Biochemist: The target is the YCII-related domain-containing protein from Alphaproteobacteria, and the binder is a 93-residue minibinder.
Target sequence: MALTAKYLFIVSMDVEPEYEDLFNDVYDREHVPNICKVPGVITAYRLKLEEAELSVGSRAANKSAETPQKYMAIYELERADIPGSDAWAAQAEIGLWSTKVRPHTLNRRHELRKIL
Starting binder sequence: SAVVEELRRIYERANAELRGEFRELGLEEAFRELMGKFRAVLEEGERSGDDAEVRELFRAAAREMIRFIAELVEEDDYDTEILTLAFQLFDDV

Here is the predicted structure of the unmutated complex.
Amino acid sequence: MALTAKYLFIVSMDVEPEYEDLFNDVYDREHVPNICKVPGVITAYRLKLEEAELSVGSRAANKSAETPQKYMAIYELERADIPGSDAWAAQAEIGLWSTKVRPHTLNRRHELRKIL
Amino acid sequence: SAVVEELRRIYERANAELRGEFRELGLEEAFRELMGKFRAVLEEGERSGDDAEVRELFRAAAREMIRFIAELVEEDDYDTEILTLAFQLFDDV
């Protein structure tokens, strides 16, 4: 029986440069796997901002004036309340994320989107 | 304490940013009740001086507000923007 995602929880952030390697290591080896144990979390993706030169017809590539956060995690969720749940909080506290990594993150943004 | 003052700033920001949203929905009484829980936690934190406990109780109150809003999104098909705002507001707790 396959689970069906109804929401995306999107978490974007920057990280202090001297902690970037630790950030990526802990995020990939501990934090995402732990969050994926929470009931109703279907899967997750980690993303890094890539510069891209875009060409649309004869127009020059669009250059954004704003620099979005370098890193993003997207969680596929069955229910909207999952990131606020006790189970999520418990998993988020396990390991090195909360004590060694999160204090060195910057510009954190959260977004919940409903899948149409 | 520094923890209580940090949490009070989050409380004040939540009141400023969410009150209008709840009023627009006709949910002022529910908002008052939810915010009252944060206020009670802050008042007890000032009396006890137990920073770890006050933070944990504040987190619990935040989760209660988030669950209330999530129910509106899921059952009444409300815009997810209010839930996004709640997640952003309580990120530092």
Every structure and every verdict on binding here is computed; none has been measured.

Biochemist: The first mutant combines R63->N with F87->V. On binder helix 3, R63 forms a salt bridge with the target's D86 and lies against G84. On helix 4, F87 covers the target's F9, P83 and L112. What happens?

Structural biologist: By the model, this mutant is far less likely to bind than the parent, which stays as it was. The prediction no longer settles on a reliable placement, so there are no new contacts to read. Asparagine has no charge to offer D86, and valine is much smaller than phenylalanine; either loss could contribute, and the pair can't be separated.

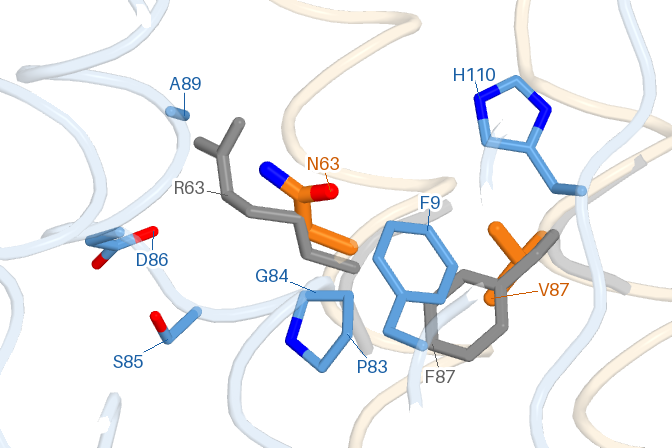
R63->N and F87->V in orange over the old side chains in gray, with target residues including F9, P83, G84 and D86 in blue. In every panel, a dashed line is a polar contact in that particular model; the description keeps to bonds found in a majority of the models.

Biochemist: Next, F87->L plus Q88->N, again on the starting design. F87 has the same three neighbors as before. Q88, beside it on helix 4, hydrogen-bonds through its side chain to the target backbone at R108 and H110 and touches R109.

Structural biologist: The calculation strongly favors this one: it scores far above the parent and replaces it. L87 now touches only F9, while N88 keeps a hydrogen bond to the backbone of H110 and rests against that residue. R67, on helix 3, gains a hydrogen bond to the backbone of G84. Perhaps the smaller side chains let the helices settle better, but the two replacements came together.

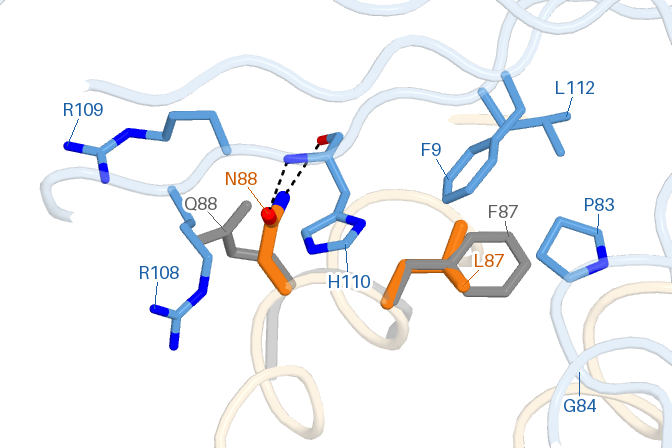
F87->L and Q88->N beside target residues F9, P83, R109 and H110.

Biochemist: On that new parent, take T84->H with D92->E. T84, on helix 4, touches the target's E111 and hydrogen-bonds to the backbone of L112. D92, in the C-terminal loop, forms a salt bridge with R108.

Structural biologist: Predicted affinity falls sharply, and the parent is kept. Again no dependable pose emerges. Histidine is much bulkier than threonine and may not fit so close to the strand; glutamate keeps the charge of D92 but is longer. Which replacement does the harm is unknown.

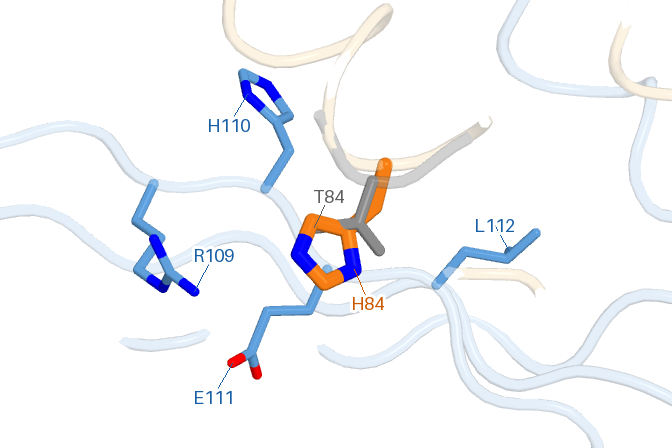
T84->H near target residues E111 and L112.

Biochemist: Now a single replacement, A70->D. A70 is a small helix 3 residue lying against the target's A80 and D81.

Structural biologist: This mutant scores level with the parent, so it isn't carried forward. D70 hydrogen-bonds to the backbone of S85 and touches G84, but it also sits near D81, another acid. R67 loses its hydrogen bond to G84, and V73 shifts from Y7 to A80 and D81. A new polar contact offset by repulsion between like charges would fit the even result.

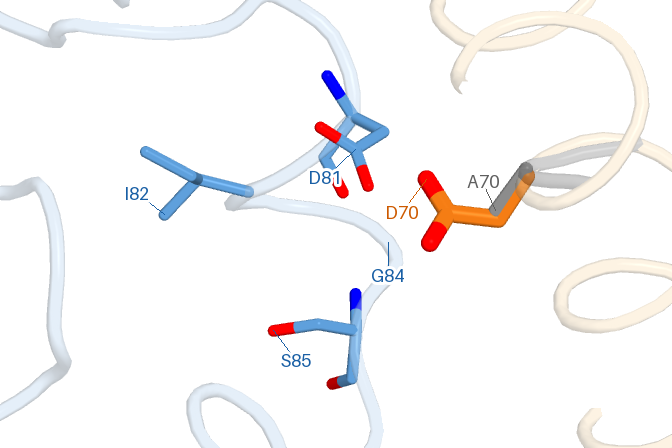
A70->D near target residues D81, G84 and S85, with the old binder laid onto the new pose.

Biochemist: With A70 still in place, what about L83->V? L83 faces the target's A80 and L112 from helix 4.

Structural biologist: The model rates it more likely to bind, and it becomes the parent. V83 gives up A80 but keeps L112. Around it, T80 reaches Y7, L87 reaches H110, and E74 is no longer crowded against D81. A smaller nonpolar side chain may allow a closer overall fit here.

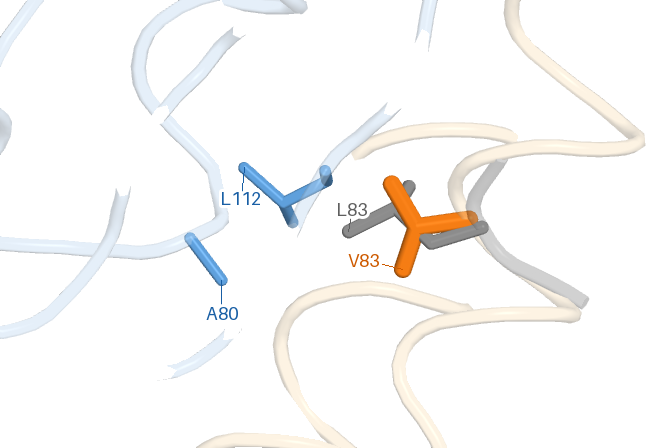
L83->V against target residues A80 and L112.

Biochemist: The next mutant joins R67->Y and D91->N. R67 forms a salt bridge with D86 and hydrogen-bonds to the backbone of G84. D91, in the C-terminal loop, forms salt bridges with R102 and R108, plus hydrogen bonds to H110 and, through its own backbone, to R102.

Structural biologist: It scores far below the parent, which stays. Y67 turns to D81 and S85, leaving D86. N91 keeps several hydrogen bonds but has no charge to pair with the two arginines. Lost charge pairing at both sites is the likely theme, though their shares can't be told apart.

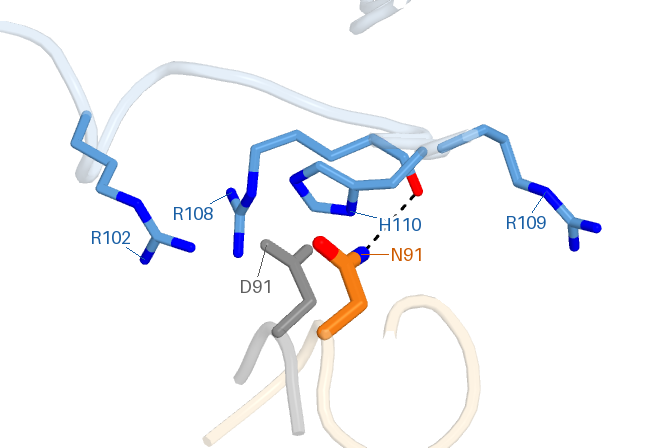
D91->N near target residues R102, R108 and H110.

Biochemist: Try R63->E with R67->K. In the parent both arginines pair with D86; R63 also touches G84 and A89, and R67 also holds G84.

Structural biologist: The calculation disfavors it heavily, so the parent remains. E63 has no lasting contact with the target, as expected for an acid facing D86. K67 keeps its salt bridge to D86 but loses G84. The combined result doesn't show how well lysine alone would do.

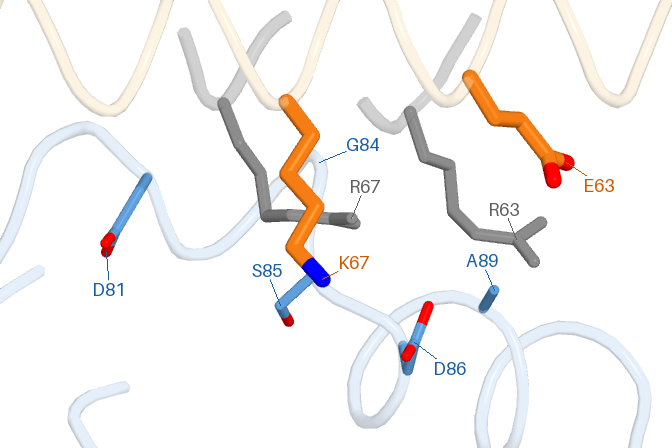
R63->E and R67->K around target residues G84, D86 and A89.

Biochemist: And R63->H plus A70->G? R63 has the contacts just described, and A70 still touches A80 and D81.

Structural biologist: Predicted affinity decreases, less drastically than in the last mutant, and the parent holds. H63 touches A89 but no longer pairs with D86, while G70 makes only marginal contact. E74 gains a salt bridge with R79, evidently not enough to compensate. Histidine is shorter than arginine and often uncharged, which may explain the loss of D86.

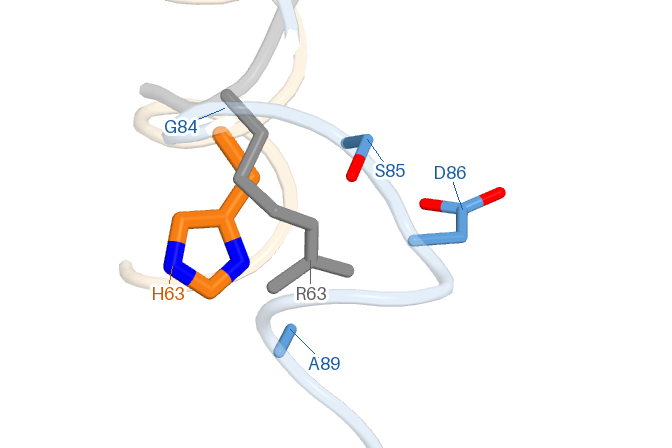
R63->H near target residues G84, D86 and A89.

Biochemist: D91->H comes alone this time, replacing the acid that pairs with R102 and R108.

Structural biologist: This mutant is far less likely to bind, by the model, and is dropped. H91 touches only H110; both salt bridges and the backbone hydrogen bond to R102 are gone. Since this is the only replacement, the effect belongs to position 91: a histidine can't supply the negative charge that two arginines attract.

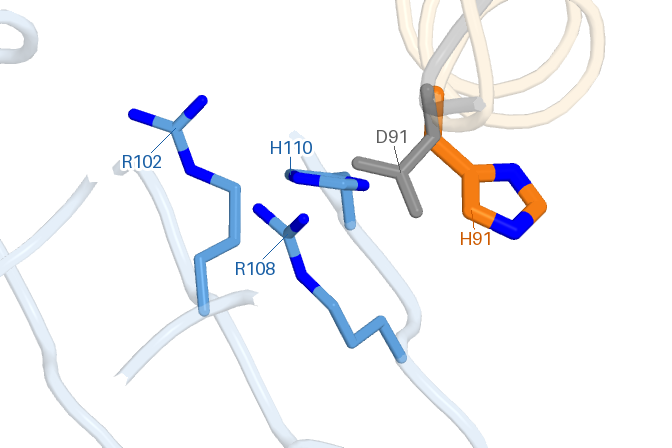
D91->H near target residues R102, R108 and H110.

Biochemist: What of R63->K with L87->I? Lysine keeps the positive charge near D86, and L87 touches F9 and H110.

Structural biologist: It lands far below the parent, so nothing changes. I87 keeps both of its neighbors, but K63 hardly reaches D86, and R67 lets go of G84. Charge alone may not be enough at position 63, where arginine offers a larger, flatter charged group. Still, the isoleucine can't be cleared.

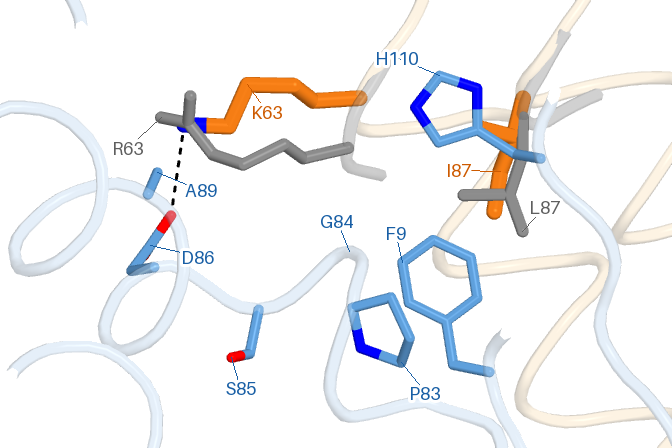
R63->K and L87->I near target residues F9, G84, D86 and H110.

Biochemist: Consider M35->E with E74->M. M35, on helix 2, has no steady contact with the target. E74, on helix 3, touches Y7, R79 and A80, with hydrogen bonds to Y7 and the backbone of A80.

Structural biologist: The mutant scores above the parent and takes its place. M74 gives up the hydrogen bonds but lies against Y7, R79, A80 and D81, and R67 now touches D81 too. A flexible, uncharged side chain may suit this patch better than an acid beside D81. E35 still touches nothing on the target, and its share is unknown.

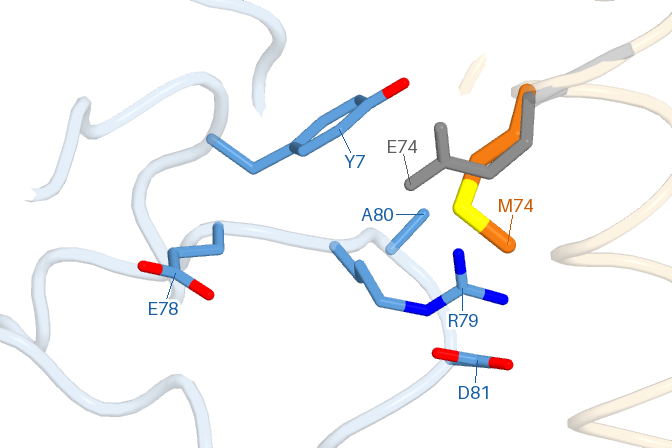
E74->M against target residues Y7, R79, A80 and D81.

Biochemist: On the M74 parent, R59->M goes with A70->V. R59 only grazes the target's E93, and A70 sits against A80 and D81.

Structural biologist: Predicted affinity drops a long way, and the parent stays. No trustworthy pose is found. Valine's extra bulk is a tempting explanation, but aspartate at position 70 was tolerated earlier, so size alone is a weak one. The cause stays open.

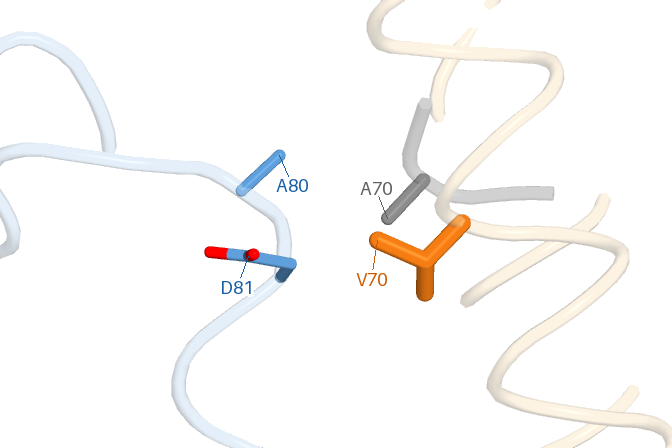
A70->V near target residues A80 and D81.

Biochemist: E53->A and V93->I both lie away from the interface, on helix 3 and at the C-terminus. Does the pair matter?

Structural biologist: Hardly: the model puts it on a par with the parent, which is retained. Neither position touches the target before or after, consistent with the flat result.

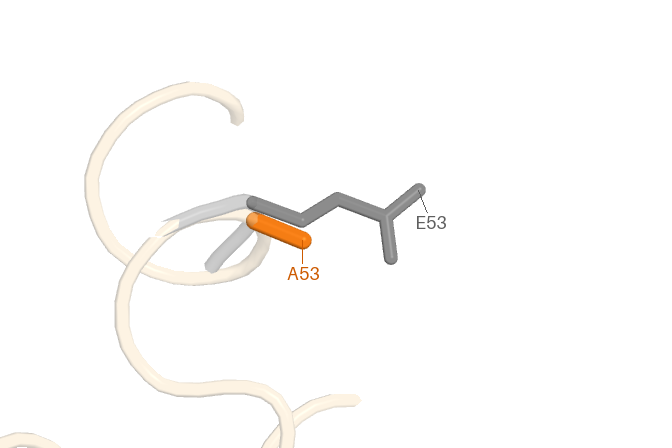
E53->A, with no target residue close enough to be drawn.

Biochemist: Now V41->A with M74->E, which restores the original acid on helix 3. V41, on helix 2, doesn't touch the target.

Structural biologist: The calculation disfavors it, and M74 stays in the parent. E74 recovers its hydrogen bond to the backbone of A80 but loses contact with D81. That agrees with the earlier gain from methionine, although V41->A may also contribute.

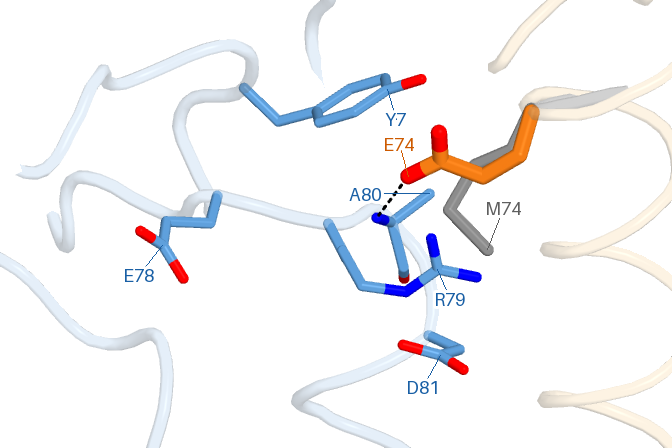
M74->E near target residues Y7, R79, A80 and D81.

Biochemist: Does D91->H fare differently on this newer parent? D91 still pairs with R102 and R108.

Structural biologist: It is again less likely to bind, by the model, though the drop is smaller than before. H91 touches H110 and makes a backbone hydrogen bond to R108, but both salt bridges are lost. The parent keeps its aspartate, and the charge argument holds in both backgrounds.

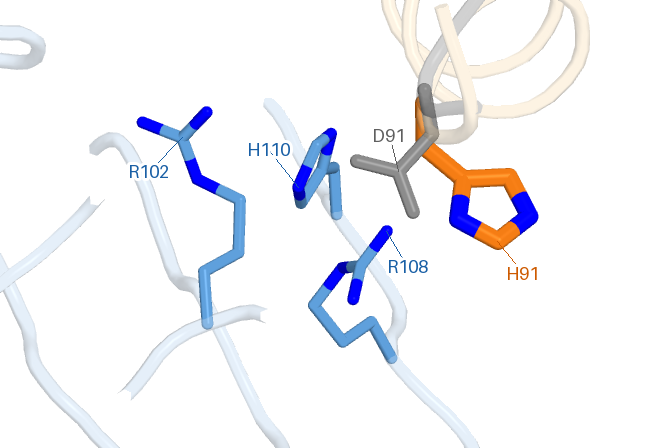
D91->H on the newer parent, near target residues R102, R108 and H110.

Biochemist: N88->S is next, alone. N88 hydrogen-bonds to the backbone of H110 and rests against it.

Structural biologist: Predicted affinity decreases, so N88 stays. S88 just grazes H110, and the hydrogen bond is gone. Serine is polar but shorter, and probably falls short of the strand.

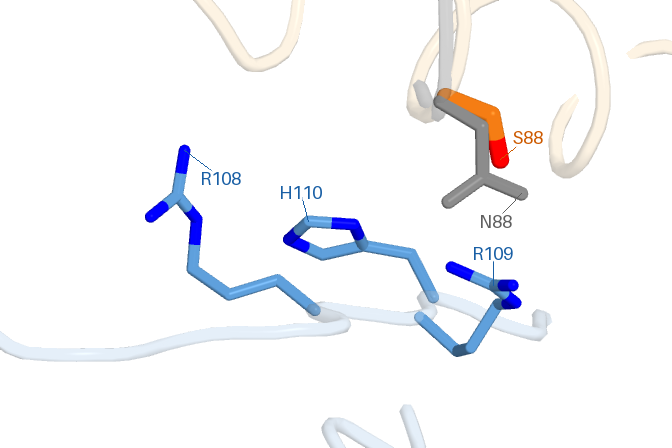
N88->S near target residue H110.

Biochemist: F90->N now joins D91->H. F90, near the end of helix 4, has no steady contact with the target.

Structural biologist: The pair scores far below the parent and is rejected. H91 loses its salt bridges as before, N90 only skims H110, and D92 loses its salt bridge with R108. How much comes from position 90 can't be read from this mutant.

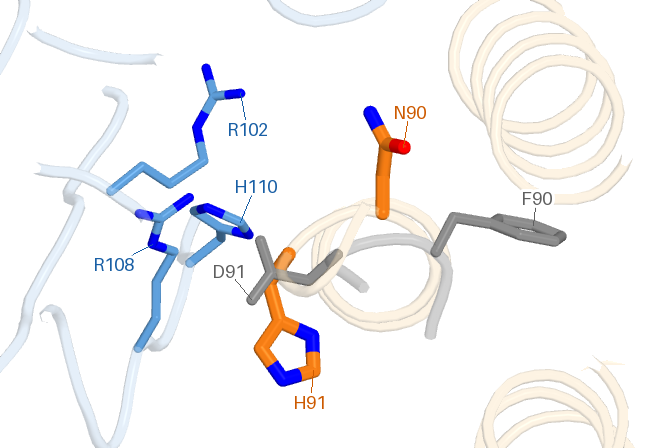
F90->N and D91->H near target residues R102, R108 and H110.

Biochemist: Then F90->N by itself?

Structural biologist: By the model it is still far less likely to bind, and the parent stands. N90 touches nothing on the target, so direct contacts don't explain the fall. D92 again loses R108, and R67 loses D81. A large nonpolar residue like F90 may help hold the binder's own fold together, which a polar asparagine would do poorly.

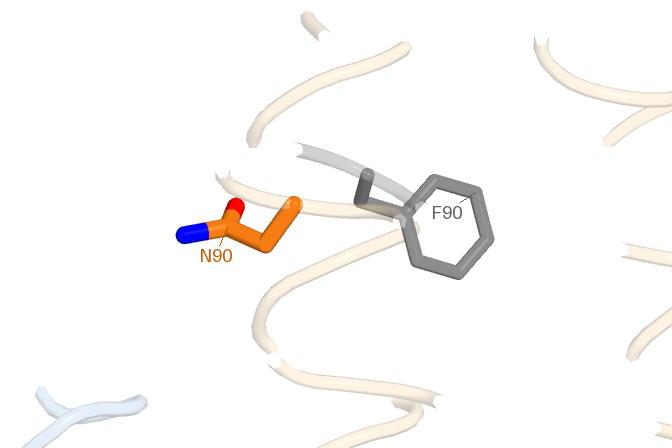
F90->N, with no target residue close enough to be drawn.

Biochemist: Which design is the overall best?

Structural biologist: The last parent, which carries M35->E, E74->M, L83->V, F87->L and Q88->N. It is predicted far more likely to bind than the starting design.
Final binder sequence: SAVVEELRRIYERANAELRGEFRELGLEEAFRELEGKFRAVLEEGERSGDDAEVRELFRAAAREMIRFIAELVMEDDYDTEIVTLALNLFDDV

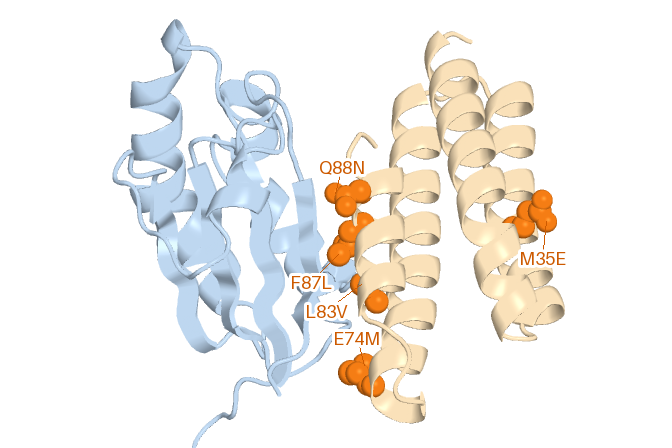
The whole final complex, with the target in pale blue, the binder in pale orange and the side chains that differ from the start as orange spheres.

Biochemist: So what does this target want from a binder?

Structural biologist: The predictions favor three things. First, positive charge on helix 3 facing the target's D86: arginine at 63 and 67. Asparagine, glutamate, histidine and lysine at 63 all score lower, as do tyrosine and lysine at 67, though always in pairs. Second, negative charge in the C-terminal loop facing R102 and R108. D91 is the clearest case, since histidine alone fails twice; D92 pairs with R108 too, but was tested only alongside T84->H.

Third, modest, well-fitted side chains between them. V83 suits L112, and N88 reaches the backbone of H110 where serine doesn't. L87 against F9 and M74 against Y7 through D81 look favorable, but their evidence comes from paired replacements. T84 is best left alone, with the same caution.

Avoid acids facing D86, and don't expect gains from an acid near D81. Keep F90 as well: it touches nothing on the target, yet the model penalizes its loss heavily.